# Shaping a nanobody against a TFIIB cyclin-like domain

The starting design is a 122-residue nanobody that sits across helices and loops of its target, a transcription factor TFIIB cyclin-like domain-containing protein from Nitrosopumilaceae.

Target sequence: MIDEKIDSVYEEFRCELGIHERDIIDAQNLHKQLFSKNPFKYESPFLISAVCVYAISQNIPQNITIEEIEKISHIKKEDIVQCYKMALNSEIGPSIQRRDDDVAV

Starting nanobody: EVQLVESGGGLVQPGRSLTLSCAASGFTVSNYVMGWYRQAPGKQRELVAAIGDSGTNYADSVKGRFTISRDNAKNSIYLQMNSLRPEDTALYYCALINPFKGGVDADDVAYWGQGTQVTVSS

Predicted starting complex, target first:
Amino acid sequence: MIDEKIDSVYEEFRCELGIHERDIIDAQNLHKQLFSKNPFKYESPFLISAVCVYAISQNIPQNITIEEIEKISHIKKEDIVQCYKMALNSEIGPSIQRRDDDVAV
Amino acid sequence: EVQLVESGGGLVQPGRSLTLSCAASGFTVSNYVMGWYRQAPGKQRELVAAIGDSGTNYADSVKGRFTISRDNAKNSIYLQMNSLRPEDTALYYCALINPFKGGVDADDVAYWGQGTQVTVSS
Repeated sequence: MIDEKIDSVYEEFRCELGIHERDIIDAQNLHKQLFSKNPFKYESPFLISAVCVYAISQNIPQNITIEEIEKISHIKKEDIVQCYKMALNSEIGPSIQRRDDDVAV
Repeated sequence: EVQLVESGGGLVQPGRSLTLSCAASGFTVSNYVMGWYRQAPGKQRELVAAIGDSGTNYADSVKGRFTISRDNAKNSIYLQMNSLRPEDTALYYCALINPFKGGVDADDVAYWGQGTQVTVSS
């Protein structure tokens, strides 16, 4: 099932980056929230998961770089950043917006 | 910077064919749903065709006549328009659809090209 594929992508991120289970679950829940609002929810699961992990990484104390996310996802960091900007300009933007406006990608 | 550059428009007689091209830069076409939209004079911009990894979607008015395709190596999408009719006359736009929006309406588009004019007239 597509949900099982998405779960395995996030498990790969958790294992490779050493992300706490609580934090990776937050990224998964953000992804599932996007699915409920996006009729094309099965398109580009690796891009969307990379963006969700990137979004969560902005608000946790672990030092996770976009280069590490790029390496694991095989999505160019430029696409991750561009797609993150699209997420900020959508209905879910308030849910993922960084609390510190001085930090930019 | 996202850029979408359309080409291939022109004046043609009814029943003829055209191929539109859209060269994309600043993003990887294969990661997104992309589309062709059109706007006839005095009308709203409407979806013509969309393409993603899971397939294609066409407006009912163009099914069987138009084909969207993409070439990932050229980072481009195309619209093959066959059996053109006067009602196909419009400004045609290439678009990058925002994957975090709820559909493929014009309001769901993140970035637009400048457009290429297609005029079908006898």

Numbering is sequential along each chain and follows no antibody scheme. Of the binder's three binding loops, CDR1 hydrogen-bonds to target D79 and S44, CDR2 hydrogen-bonds to target E43, and CDR3 covers a largely nonpolar surface that includes target I48 and M86.

All structures and binding effects here are computed, not measured. Each trial makes one or more substitutions in the current lead, the best binder so far.

## Trial 1: S54E

Problem: Binder S54, in CDR2, hydrogen-bonds to target E43 through both backbone and side chain. What does glutamate do here?

Solution: The variant ranks lower than the starting design and has no reliable modelled pose. Repulsion between the new carboxylate and target E43 is a likely cause.

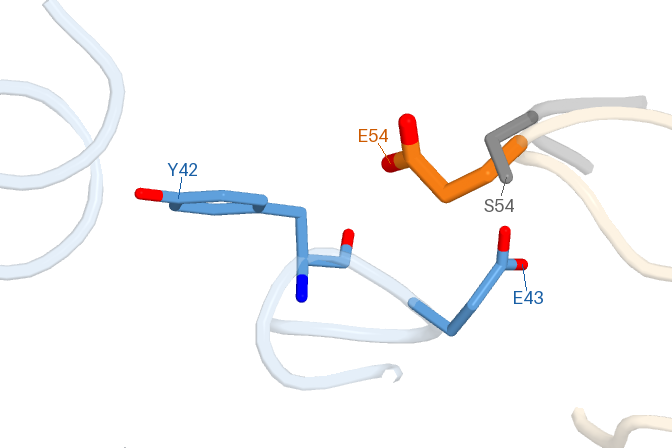
S54E laid onto the earlier pose, with the old side chain gray, the new one orange, and target Y42 and E43 blue. Each close-up shows one of several predicted models, with close polar atoms joined by dashes; a bond that most other predictions lack is treated as absent in the text.

## Trial 2: F27L

Problem: Binder F27, in CDR1, only grazes target D79. How does leucine compare?

Solution: The ranking is essentially unchanged, so F27 stays. Leucine also grazes target D79, and binder Y32 gains a hydrogen bond to that aspartate. The ring at position 27 seems to contribute little.

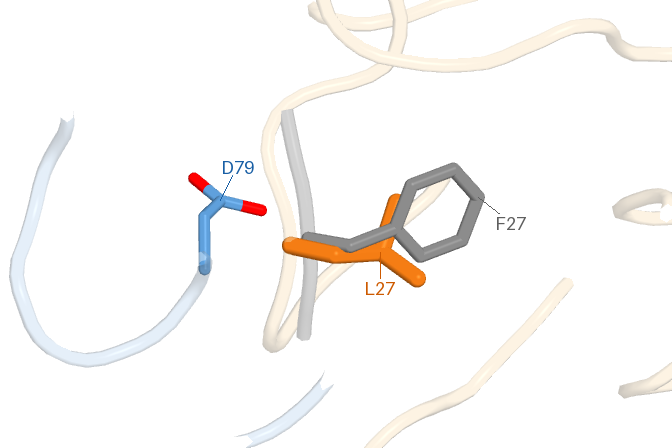
F27L beside target D79.

## Trial 3: G102L

Problem: Binder G102, in CDR3, brushes target K37 and N38. What follows from giving it a leucine side chain?

Solution: The predicted effect is negative. Leucine rests against target K37, so the contacts alone do not explain the loss. The loop may depend on glycine's backbone freedom.

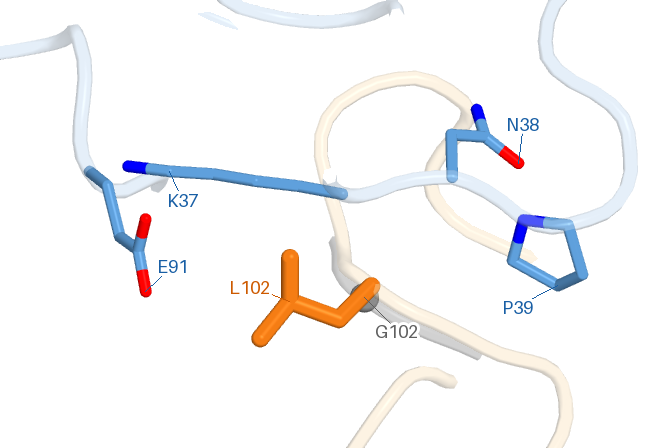
G102L with target K37, N38, P39 and E91.

## Trial 4: F100N

Problem: Binder F100, in CDR3, lies among target L34, I48, V51, C83, A87 and I92. How does asparagine fare?

Solution: This is a large predicted loss, and the binder can no longer be placed with confidence. A small polar amide probably cannot fill the hydrophobic pocket that the ring occupies.

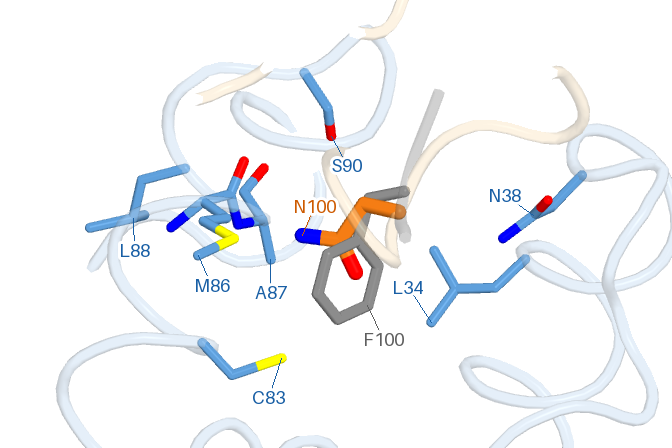
F100N laid onto the earlier pose, near target L34, C83, M86 and A87.

## Trial 5: T28R

Problem: Binder T28, in CDR1, makes backbone and side-chain hydrogen bonds to target D79. What changes with arginine?

Solution: The predicted effect is neutral, and T28 remains. A salt bridge to target D79 replaces the hydrogen bonds, apparently an even trade.

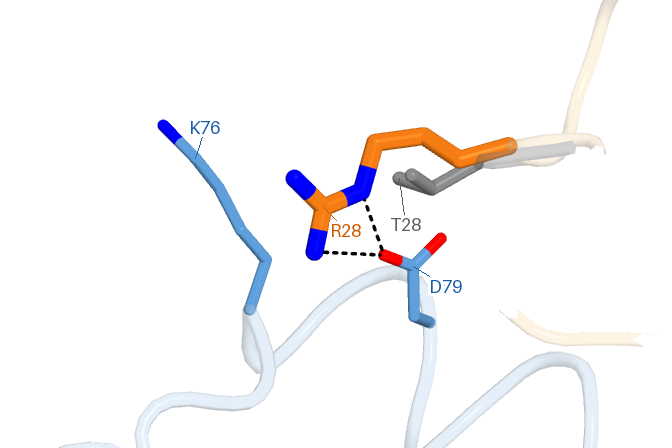
T28R with target K76 and D79.

## Trial 6: P99Y

Problem: Binder P99, in CDR3, sits against target I48. What happens with tyrosine in its place?

Solution: The variant ranks far lower, with no dependable pose. In this version of the binder, the site may not accommodate a bulky ring tipped with a hydroxyl.

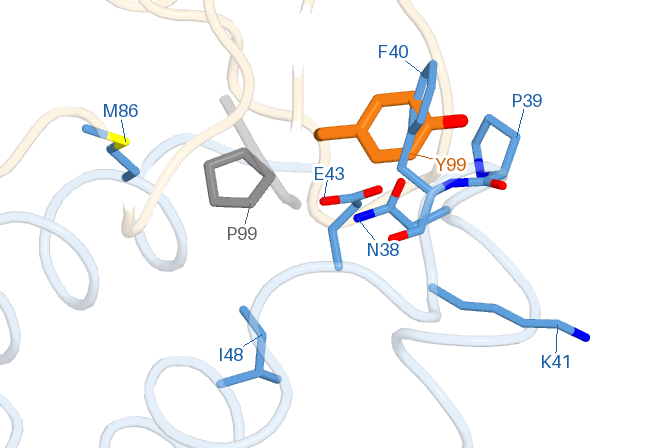
P99Y laid onto the earlier pose, near target N38, F40, I48 and M86.

## Trial 7: L96I

Problem: Binder L96, in CDR3, leans on target M86. Does its isomer isoleucine behave differently?

Solution: The two rank about level, so L96 stays. Isoleucine scarcely reaches target M86, and binder Y32 loses its packing against target C83. Neither change appears decisive.

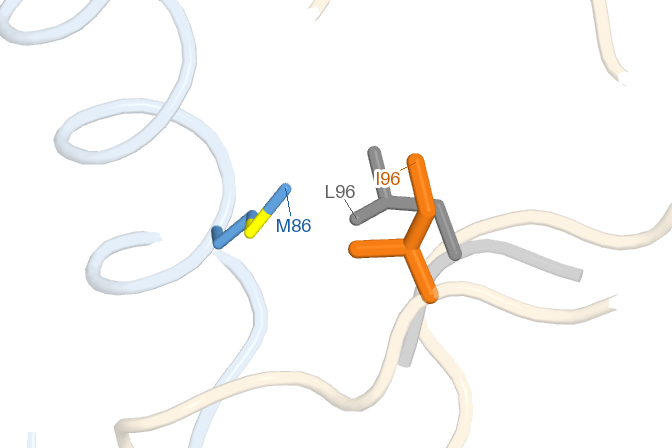
L96I beside target M86.

## Trial 8: D53P+N98D

Problem: Binder D53, in CDR2, makes a backbone hydrogen bond to target E43, with their negative charges close together. Binder N98, in CDR3, touches target M86 and hydrogen-bonds to its backbone. What do proline and aspartate do together?

Solution: The pair is expected to reduce affinity. Binder P53 packs against target E43 and S44, while binder D98 only skims target M86 and S90. Target E43 gains a hydrogen bond from the binder's G55 backbone but loses contact with binder V33. Losing the original hydrogen bonds may outweigh the charge relief, though neither substitution is isolated.

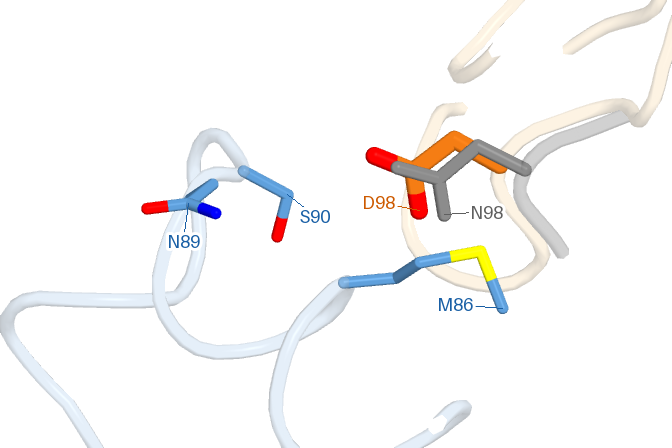
N98D with target M86, N89 and S90.

## Trial 9: Y32L+V33I

Problem: In CDR1, binder Y32 contacts target L47, C83 and M86, and binder V33 contacts target E43. How does a leucine and isoleucine pair compare?

Solution: The predicted effect is positive, and this variant becomes the current lead. Binder L32 keeps only target M86, while binder I33 reaches target P39 and F40. Binder S54, N98 and G102 gain hydrogen bonds to the target backbone at F40, N89 and K37, respectively. Binder S54 lets go of target E43, and binder P99 of target I48. The interface seems to resettle, and the credit cannot be divided between the substitutions.

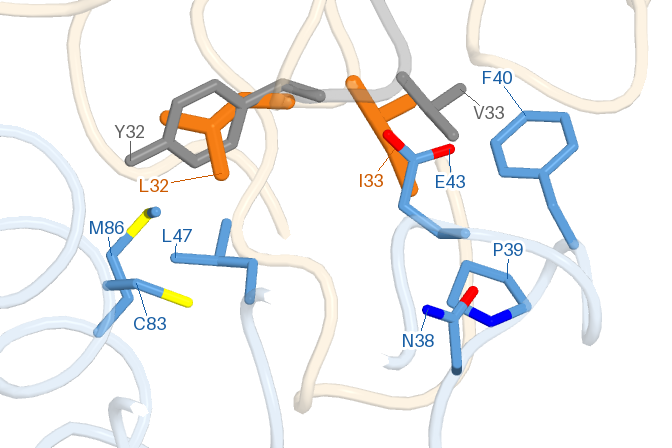
Y32L+V33I with target P39, F40, E43, L47, C83 and M86.

## Trial 10: P99F

Problem: Binder P99 now rests on target M86. What does phenylalanine do here?

Solution: It ranks lower than the current lead. The ring meets target C83, and binder N31 gains packing against target D79. These contacts may be too modest to repay the loss of proline's rigidity.

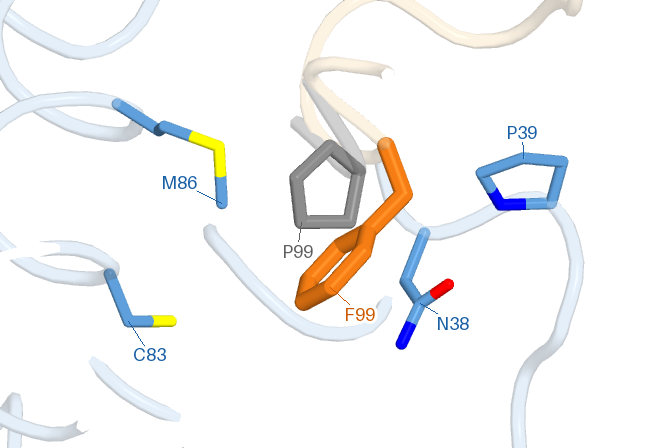
P99F with target N38, P39, C83 and M86.

## Trial 11: P99R

Problem: What if the same binder proline, against target M86, becomes arginine?

Solution: A large predicted loss follows, and the pose becomes uncertain. Placing a charge on this mostly nonpolar surface is probably costly.

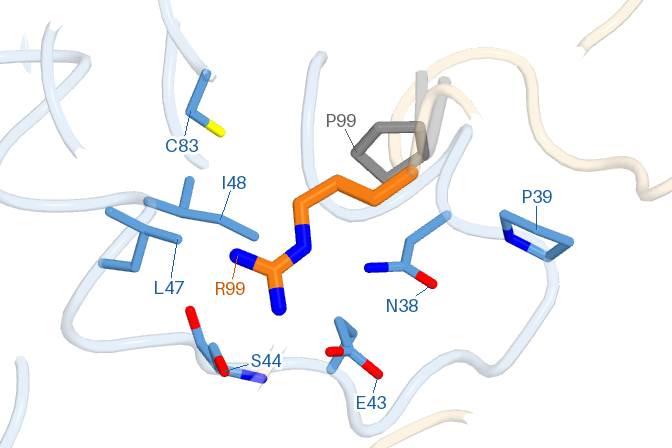
P99R laid onto the earlier pose, near target E43, L47, I48 and C83.

## Trial 12: G52K

Problem: Binder G52, in CDR2, has no consistent contact with the target. How does lysine fare?

Solution: The ranking hardly moves, and G52 is retained. Lysine lies against target F40, but the hydrogen bonds from binder S54 and G102 to the target backbone disappear. These changes may cancel.

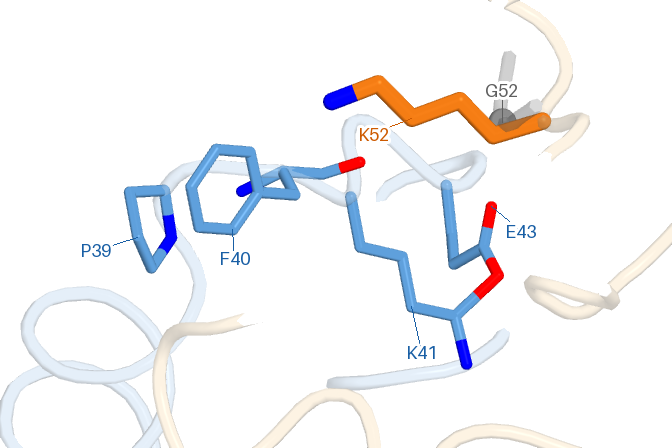
G52K with target P39, F40, K41 and E43.

## Trial 13: L32F

Problem: Binder L32 packs against target M86 alone. What is the effect of phenylalanine?

Solution: It is expected to enhance affinity and joins I33 in the current lead. The ring spans target L47, D79, Q82, C83 and M86, although binder S54 loses its bond to the target F40 backbone. A broad, flat side chain likely covers this helical surface better than leucine.

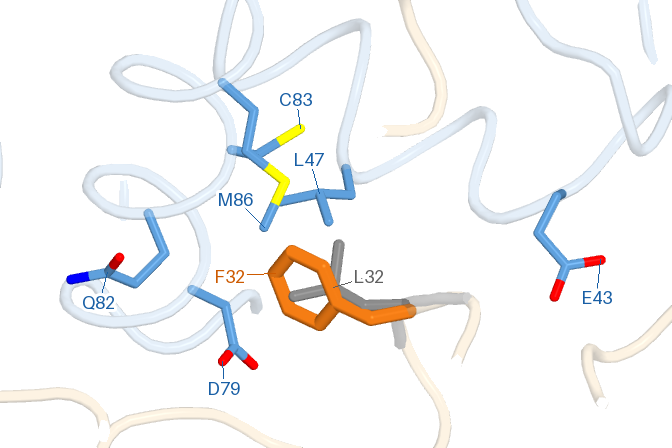
L32F with target L47, D79, Q82, C83 and M86.

## Trial 14: D53L+F100S

Problem: Binder D53 still bonds through its backbone to the like-charged target E43, and binder F100 contacts target L34, I48, C83, M86 and A87. What happens with leucine and serine, respectively?

Solution: The predicted effect is strongly negative, and no convincing pose emerges. Trial 4 makes the missing F100 ring the main suspect, but D53L may contribute.

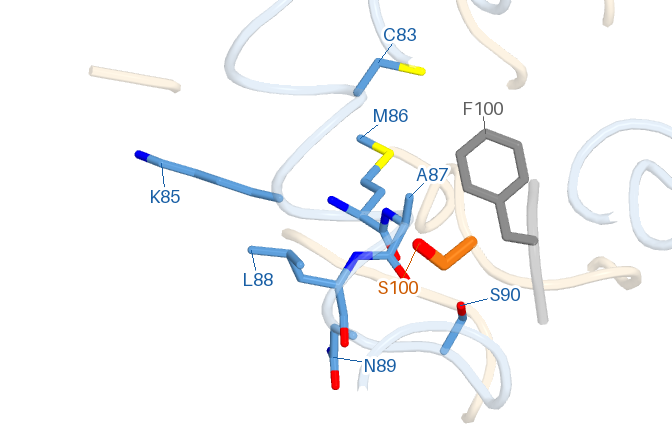
F100S laid onto the earlier pose, near target C83, M86 and A87.

## Trial 15: P99F

Problem: Binder P99 still touches target M86, and the current lead now carries F32. How does phenylalanine at position 99 fare in this setting?

Solution: This time it brings a predicted gain and is carried forward. Binder F99 nestles among target F35, F40, I48, C83 and M86, and binder F100 also reaches target F35. Both phenylalanines make backbone hydrogen bonds to target N38.

Only position 32 differs from trial 10, so that residue changes the value of P99F. Binder F32 may seat the nanobody so that the new ring can enter the hydrophobic patch.

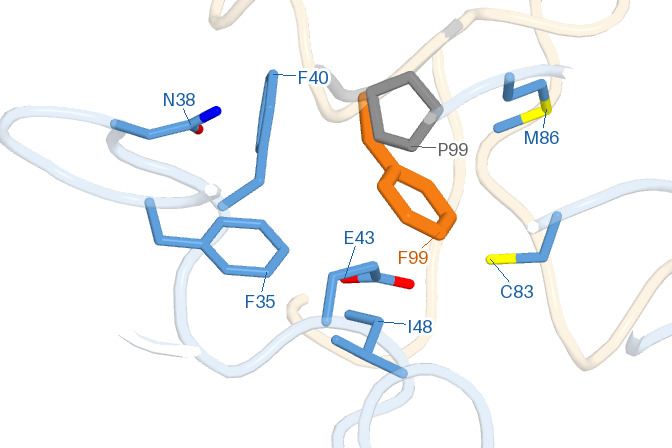
P99F with target F35, N38, F40, I48, C83 and M86.

## Trial 16: G102V

Problem: Binder G102 now lightly touches target N38, P39 and F40. What does valine do?

Solution: The variant ranks lower. Valine merely brushes target P39, binder F99 loses target F35, and binder F100 loses its bond to target N38. As with leucine, a side chain here may distort the loop.

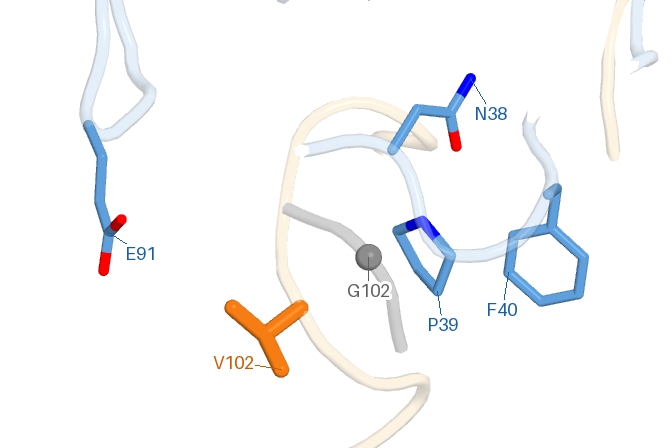
G102V with target N38, P39, F40 and E91.

## Trial 17: F32L+G103R

Problem: Binder F32 covers target L47, D79, Q82, C83 and M86, while binder G103, in CDR3, grazes target F40. How do leucine and arginine compare?

Solution: Together they are expected to reduce affinity sharply, and the binder has no trustworthy placement. Removing F32 may undo the setting that F99 needs, and arginine may disturb CDR3. This trial cannot separate the two.

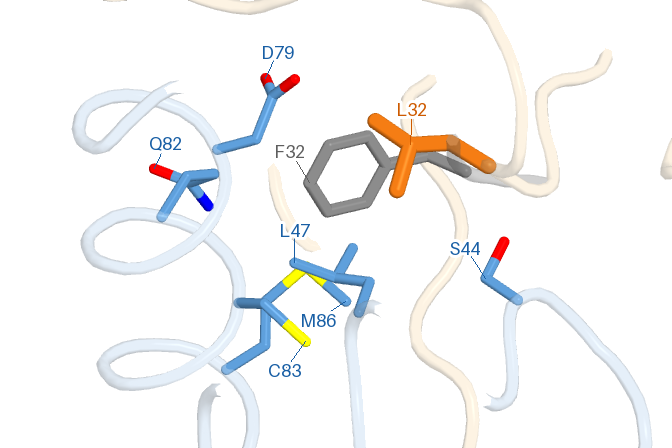
F32L laid onto the earlier pose, near target L47, D79, Q82, C83 and M86.

## Trial 18: D53N

Problem: Binder D53 holds its backbone hydrogen bond to target E43, with the two carboxylates close. What follows from asparagine?

Solution: The variant ranks higher and becomes the current lead. Binder N53 keeps that bond and adds one to the backbone of target E43. The neutral amide probably relieves repulsion while supplying a hydrogen-bond donor in nearly the same shape.

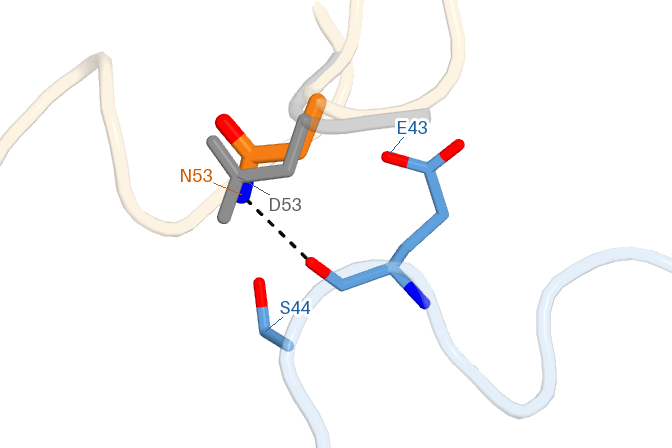
D53N with target E43 and S44.

## The final design

The best design comes from trial 18 and carries Y32F+V33I+D53N+P99F relative to the start. It ranks far higher than the starting design, and its interface is predicted with confidence.

Final nanobody: EVQLVESGGGLVQPGRSLTLSCAASGFTVSNFIMGWYRQAPGKQRELVAAIGNSGTNYADSVKGRFTISRDNAKNSIYLQMNSLRPEDTALYYCALINFFKGGVDADDVAYWGQGTQVTVSS

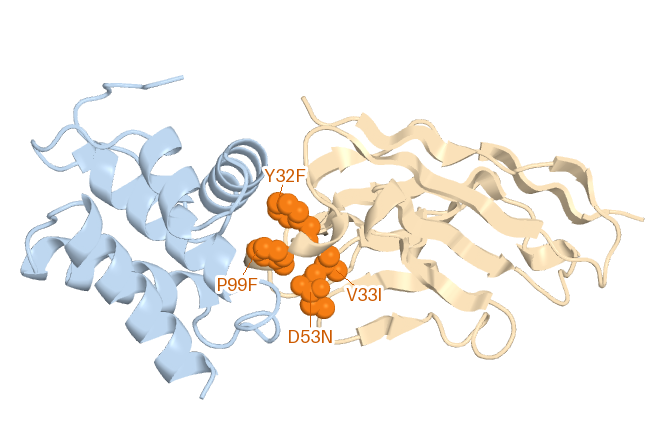
The final complex, with the target pale blue, the binder pale orange and the side chains that differ from the start as orange spheres.

## What this target wants from a binder

The predictions favor an aromatic core. Binder F32, F99 and F100 converge on target C83 and M86, with the CDR3 pair extending to target F35 and I48. Phenylalanine at position 99 is favored alongside binder F32 but disfavored alongside L32, so a rejected substitution can deserve another look once the interface changes. Binder I33 adds packing against target F40 and E43, as do binder L96 and N98 against target M86.

Around this core, the predictions favor neutral hydrogen-bonding groups facing the target's acids: binder T28 and N31 at target D79, and binder N53 and S54 at target E43. Arginine at binder position 28 is tolerated without a predicted gain.

The predictions disfavor negative charge beside target E43, small polar residues at binder position 100, and leucine or valine in place of binder G102. Arginine and tyrosine at binder position 99 are also strongly disfavored in the settings tried.